Mutating a nanobody against 3-sulfinopropanoyl-CoA desulfinase

The target, possibly a single domain of 3-sulfinopropanoyl-CoA desulfinase: MGIASQAIGIARAAFEATVEYVKERKAFGQPIGAFQMTQAKIADMKCKLDAAMLLTLRAAWQKGQFDQGGARFSNEAAIAKLTASEAAMWIAHQALQIHGGMGYSKEMPIERYFRDAKITEIYEGTSEIQRLVIARNETGLR

The starting nanobody: QVQLQESGGGLVQAGGSLRLSCAASGSIIGDATLGWYRQAPGKQREFVAISVFELTGYAGSVKGRFTISRDNAKNTVYLQMNSLEPEDTAVYYCNVERGIFEYWGQGTQVTVSA

This is the structural model for those sequences.
Amino acid sequence: MGIASQAIGIARAAFEATVEYVKERKAFGQPIGAFQMTQAKIADMKCKLDAAMLLTLRAAWQKGQFDQGGARFSNEAAIAKLTASEAAMWIAHQALQIHGGMGYSKEMPIERYFRDAKITEIYEGTSEIQRLVIARNETGLR
Amino acid sequence: QVQLQESGGGLVQAGGSLRLSCAASGSIIGDATLGWYRQAPGKQREFVAISVFELTGYAGSVKGRFTISRDNAKNTVYLQMNSLEPEDTAVYYCNVERGIFEYWGQGTQVTVSA
Repeated sequence: MGIASQAIGIARAAFEATVEYVKERKAFGQPIGAFQMTQAKIADMKCKLDAAMLLTLRAAWQKGQFDQGGARFSNEAAIAKLTASEAAMWIAHQALQIHGGMGYSKEMPIERYFRDAKITEIYEGTSEIQRLVIARNETGLR
Repeated sequence: QVQLQESGGGLVQAGGSLRLSCAASGSIIGDATLGWYRQAPGKQREFVAISVFELTGYAGSVKGRFTISRDNAKNTVYLQMNSLEPEDTAVYYCNVERGIFEYWGQGTQVTVSA
């Protein structure tokens, strides 16, 4: 579950930086966080972040039961890894879009979060491998 | 390279409390999956507690008595153990999973006398 946790860490950092940015950056005389389109993106980021965290906790719990001779956890681990890595990529991409040109600045960490999210996705194995694990477990087919 | 060092174990009477610490030699706690496990003599290692950021989970036998926590600034994982029972006697191990790496401590003995 360490790979999922690492991806969540990246997603959380990008999300928190974005929340601060939208409170400070102004357009048309008000913070951009006051516009409904921006609010929708913030809400979507939070939903994806929390979903990934809960799925990771579930997988970690199942691993604990497996170590005691309990149920297998390979399906839950794959779901957590896939969800967390895709959430990290999506959240980091949205953070870049919201920050605009400043998102690529070395003065702001957003570009690094995006690169780190991509590296995490590659090192976990491809998202396709996690999809195969899930599909095989759900269908029973090989 | 990265090492985990448990401390805080010892002998305590039933009903007592102990706080275990697990210090990491590097900054690996903040985005890791954390766990505590224990192994009593002649038994398999069993799950005690897990943490994923602010979320926690516990084995049924310790829920309500034990609390896992972390201090990212000190790179340390804690297990607060209250209302200890003789059945809690075991070697306690901390576990850190970060990225593709998994780390285990060497263990600390907890002995609970009747």

The site was mostly helical. The nanobody's CDR2 covered a hydrophobic patch around target M53, L57 and W61 and reached across to target R12. CDR1 lay by target M1 and S5, while CDR3 met the target's first three residues and its K63. Numbering is sequential along each chain and follows no antibody scheme.

Nothing was measured in a lab: the structures were computed, and each effect was judged from the predicted interface. Each mutant was made from the template, meaning the best design so far, and compared with it.

The first mutant combined three CDR2 mutations, E to M at position 54, G to D at position 57 and Y to L at position 58, and was predicted to bind far worse. Binder E54 had formed a salt bridge with target R12, which methionine cannot do, while the other two positions had only grazed the target. The mutant could not be placed reliably, so the lost charge was only a suspect.

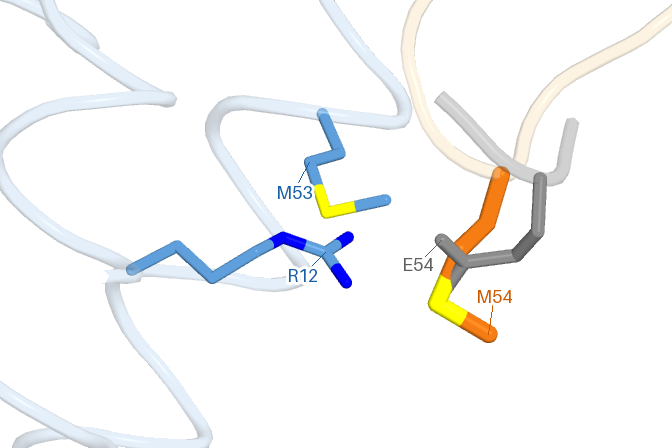
E to M at position 54, overlaid on the earlier pose near target R12 and M53, with the old side chain gray, the new one orange and target residues blue. Only one of the repeated predictions is pictured each time, with dashes for its possible hydrogen bonds; a bond that most other predictions lack is treated as absent in the text.

I to F at position 50, in CDR2, was predicted to destabilize the complex severely. The isoleucine had nestled against target L57, A60 and W61. No dependable pose emerged with phenylalanine, suggesting that this patch demanded the right shape as well as hydrophobicity.

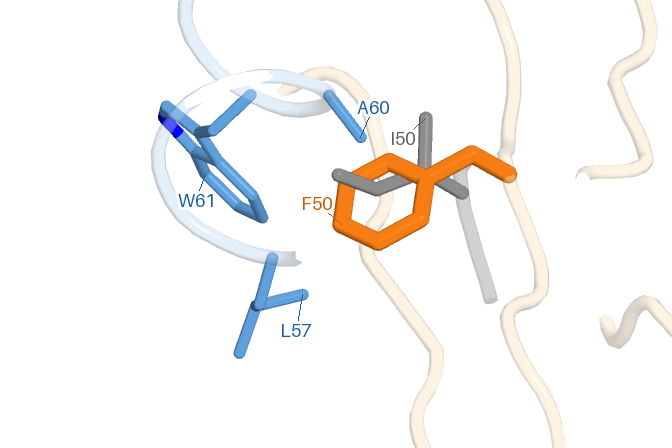
I to F at position 50, beside target L57, A60 and W61.

F to Y at position 53, also in CDR2, was predicted to leave binding about the same. Both rings rested on target S5, I8, G9 and R12. Tyrosine added hydrogen bonds to the backbone of target S5 and G9 but gave up packing with target M53, perhaps an even trade. The template kept phenylalanine.

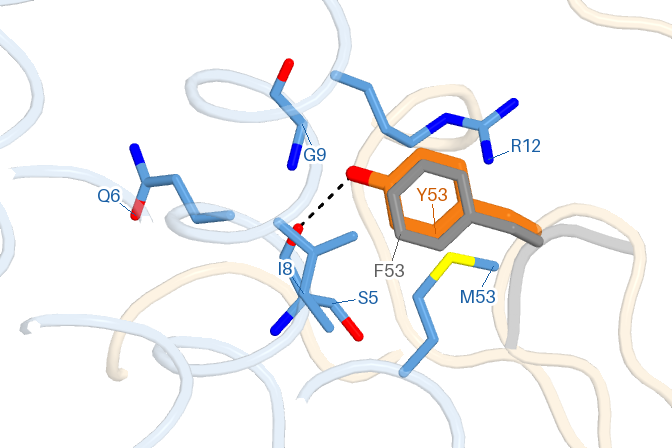
F to Y at position 53, among target S5, I8, G9, R12 and M53.

I to R at position 100, in CDR3, was predicted to strengthen binding. Where isoleucine had leaned on target I3, the longer arginine reached target Y123 and E124. Its positive charge plausibly suited the glutamate, although the modelled contact was packing and not a salt bridge. This mutant became the template.

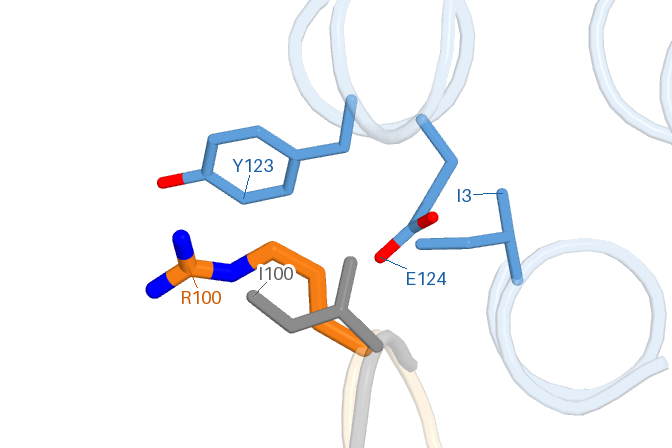
I to R at position 100, with target I3, Y123 and E124.

Together, F to Y at position 53, Y to D at position 58 and R to N at position 98 were predicted to weaken binding greatly. Binder Y53 made its hydrogen bonds again, binder D31 gained one to target S5, and positions 58 and 98 stayed peripheral. However, binder T33 lost its packing with target M1 and its backbone hydrogen bond to target S5, and binder G99 lost its bond to target G2. Since the tyrosine alone had been neutral, the other mutations may have unsettled the loops.

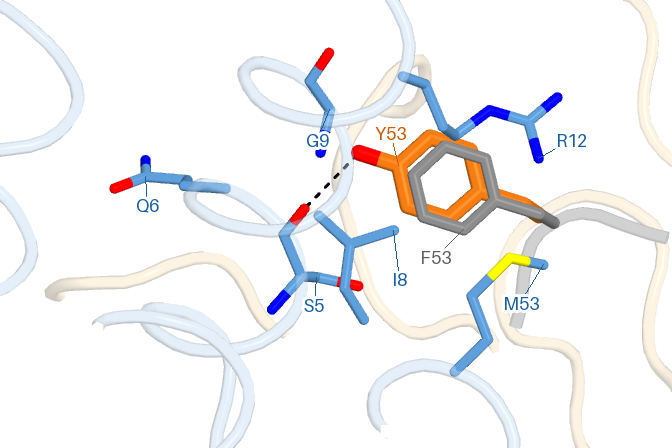
F to Y at position 53, near target S5, G9, R12 and M53.

A mutant with D to K at position 31, V to Y at position 52 and G to N at position 99, one in each CDR, was predicted to bind far worse and had no trustworthy pose. Binder D31 had made only light contact, but V52 had fitted against target T56 and L57, and binder G99 had bonded backbone to backbone with target G2 and I3. Extra bulk at either close contact could have been responsible.

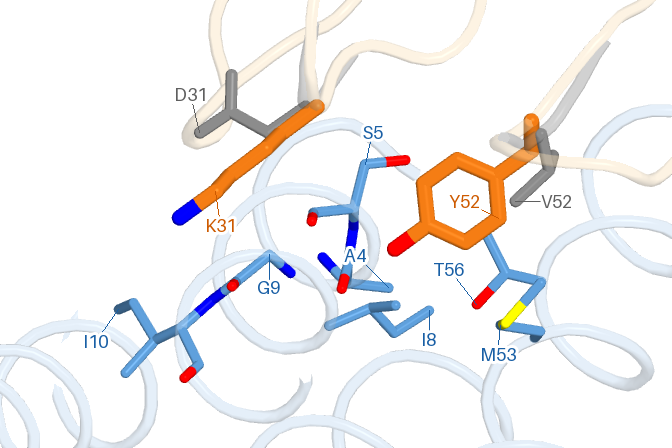
V to Y at position 52 and D to K at position 31, overlaid on the earlier pose near target S5, G9, M53 and T56.

T to F at position 33, in CDR1, was predicted to destabilize the complex strongly. Threonine had touched target M1 and hydrogen-bonded to target S5. The mutant's placement was uncertain, but a large ring probably did not fit that space.

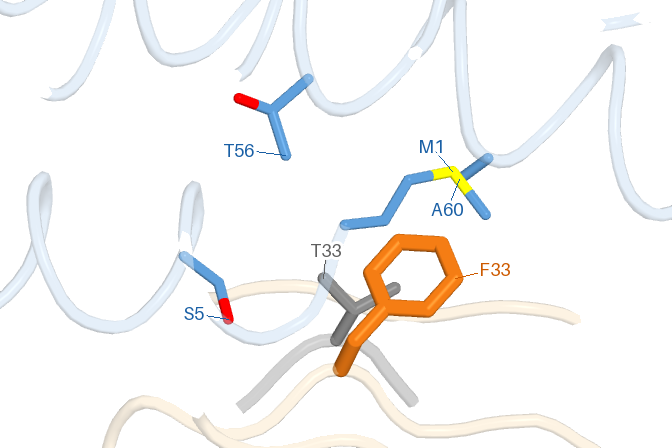
T to F at position 33, with target M1, S5, T56 and A60.

E to D at position 54 was predicted to weaken binding sharply, leaving no reliable pose. The glutamate had paired with target R12 and lain against target M53. Aspartate keeps the charge but is one methylene shorter, so reach appeared to matter here.

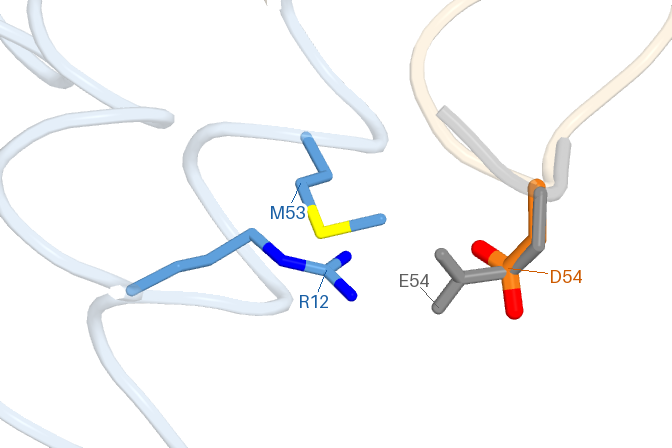
E to D at position 54, overlaid on the earlier pose beside target R12 and M53.

Combining V to I at position 52, E to D at position 54 and R to G at position 100 was predicted to make binding far worse. No convincing complex emerged. The aspartate alone could have accounted for that, and glycine also removed the side chain that met target Y123 and E124, so the isoleucine could not be judged.

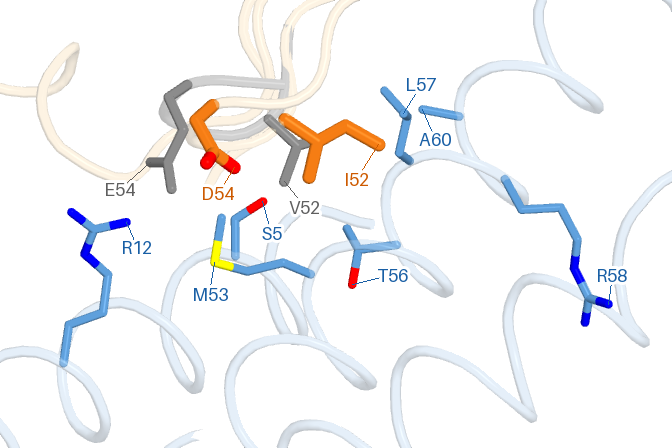
V to I at position 52 and E to D at position 54, overlaid on the earlier pose near target R12, M53, T56 and L57.

E to A at position 54, T to S at position 56 and G to T at position 99 were jointly predicted to destabilize the complex badly, and the pose was unresolved. Binder T56 had only brushed target L57. The likelier causes were alanine's inability to pair with target R12 and a branched side chain disturbing the backbone bonds to target G2 and I3.

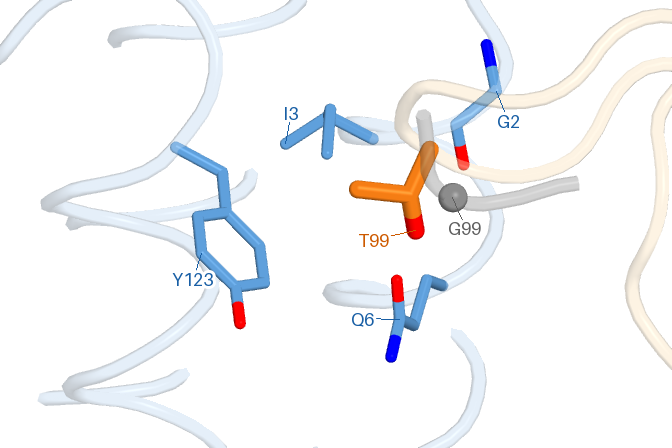
G to T at position 99, overlaid on the earlier pose by target G2, I3, Q6 and Y123.

With R to D at position 100, the nanobody was predicted to bind far worse and could not be positioned with confidence. Arginine had lain against target Y123 and E124. A short, acidic replacement would probably lose that packing and be repelled by the glutamate.

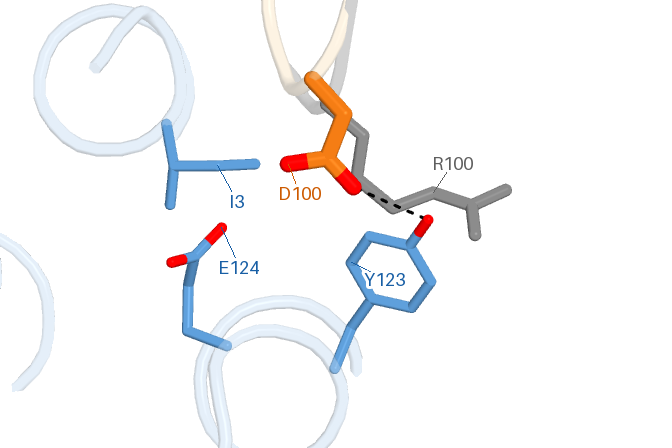
R to D at position 100, with target I3, Y123 and E124.

I to M at position 50 was predicted to weaken binding. Methionine met the same target residues, L57, A60 and W61, so the contacts did not explain the drop. The stiffer, branched isoleucine may simply have fitted better.

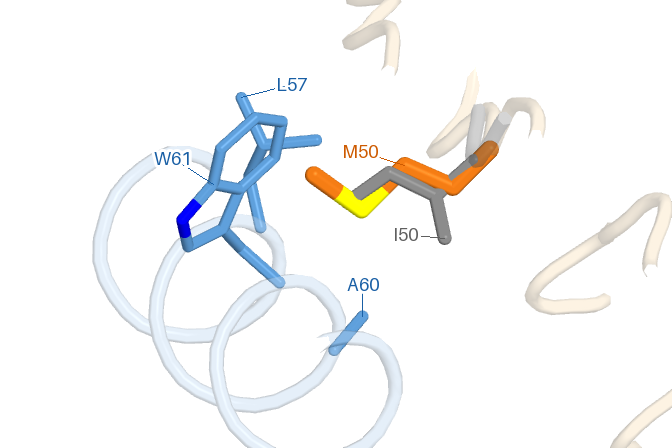
I to M at position 50, against target L57, A60 and W61.

A to Q at position 32, in CDR1, was predicted to destabilize the complex greatly, with no credible pose. Alanine had only skimmed target S5, so lost contacts offered little explanation. The loop may have lacked room for glutamine.

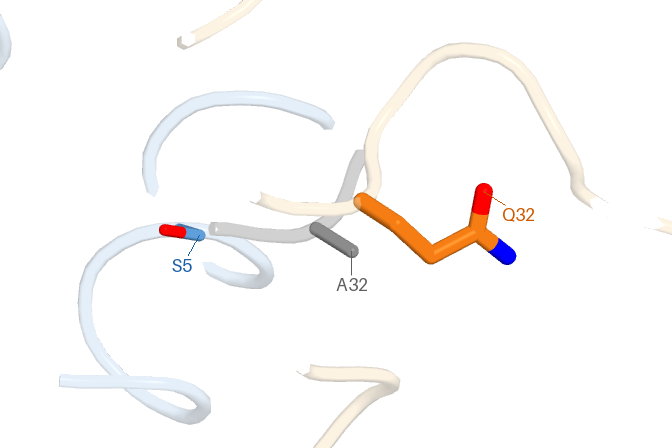
A to Q at position 32, next to target S5.

A mutant carrying T to I at position 33, L to E at position 55 and G to D at position 99 was predicted to bind far worse, and its placement was unreliable. Binder L55 had covered target M53, L54 and L57, an unpromising place for a charge. The hydrogen bonds from binder T33 and G99 were also at risk, so no single mutation could be blamed.

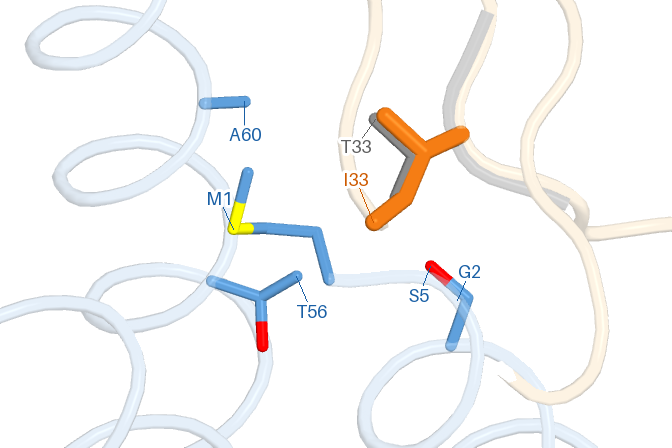
T to I at position 33, overlaid on the earlier pose near target M1, S5 and T56.

T to I at position 33, F to Y at position 53 and Y to K at position 58 were together predicted to stabilize the complex. Isoleucine gave up threonine's hydrogen bonds but packed against target S5 and T56 as well as M1. Binder Y53 bonded to the backbone of target S5 and G9, while binder K58 stayed at the fringe of target W61. Elsewhere, binder D31 gained a backbone hydrogen bond to target S5, and binder E97 added packing with target M1 and a bond to the backbone of target G2. All three mutations entered the template.

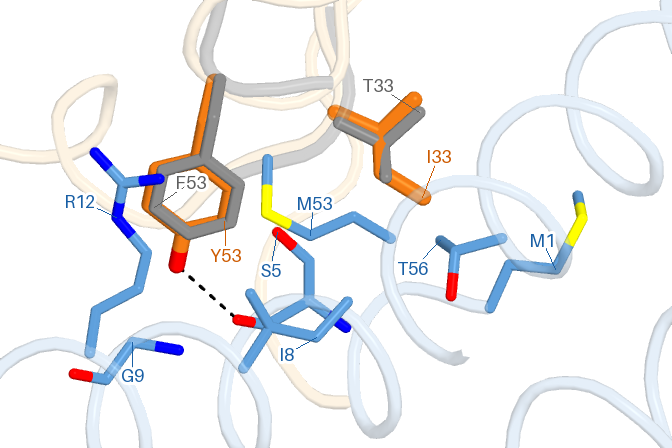
F to Y at position 53 and T to I at position 33, with target M1, S5, G9, R12 and T56.

Y to F at position 53 was predicted to leave stability essentially unchanged. The ring lost its hydrogen bonds and regained target M53. This suggested that the preceding gain came from position 33, position 58 or both, with 33 the likelier given its closer contacts. The template kept tyrosine.

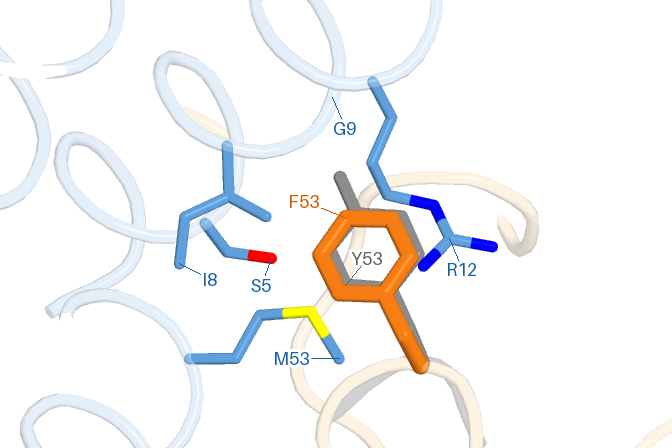
Y to F at position 53, among target S5, I8, G9, R12 and M53.

The best design carried I33, Y53, K58 and R100. It was predicted to bind far better than the start, though confidence in its modelled interface was only moderate.

Its sequence: QVQLQESGGGLVQAGGSLRLSCAASGSIIGDAILGWYRQAPGKQREFVAISVYELTGKAGSVKGRFTISRDNAKNTVYLQMNSLEPEDTAVYYCNVERGRFEYWGQGTQVTVSA

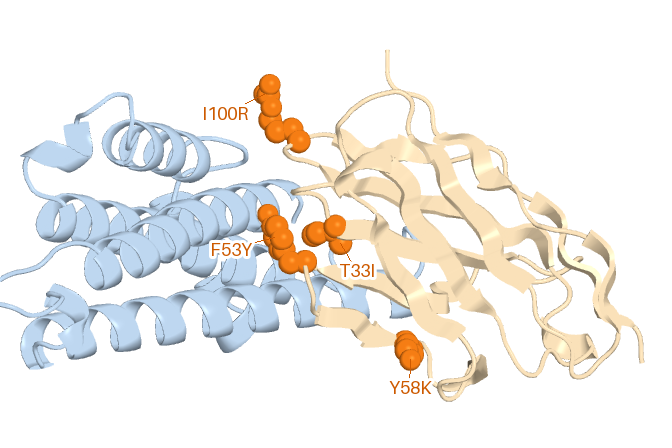
The whole final complex, with the target pale blue, the binder pale orange and side chains that differ from the start as orange spheres.

Overall, the predictions favored aliphatic binder residues, I50, V52 and L55, over the target's hydrophobic helix, with isoleucine preferred to methionine or phenylalanine at 50. Either phenylalanine or tyrosine served at binder position 53, and a compact branched residue suited 33. Around that core, they favored a full-length glutamate at 54 for target R12 and arginine at 100 for target Y123 and E124. Binder E97 and E102 paired with target K63, and framework F47 covered target W61, but none was varied.

The changes to avoid, as modelled, were phenylalanine at binder positions 33 or 50, glutamine at 32, and aspartate at 54 or 100. Keeping binder L55 and the backbone-bonding G99 also looked prudent, although both were only ever changed alongside other mutations.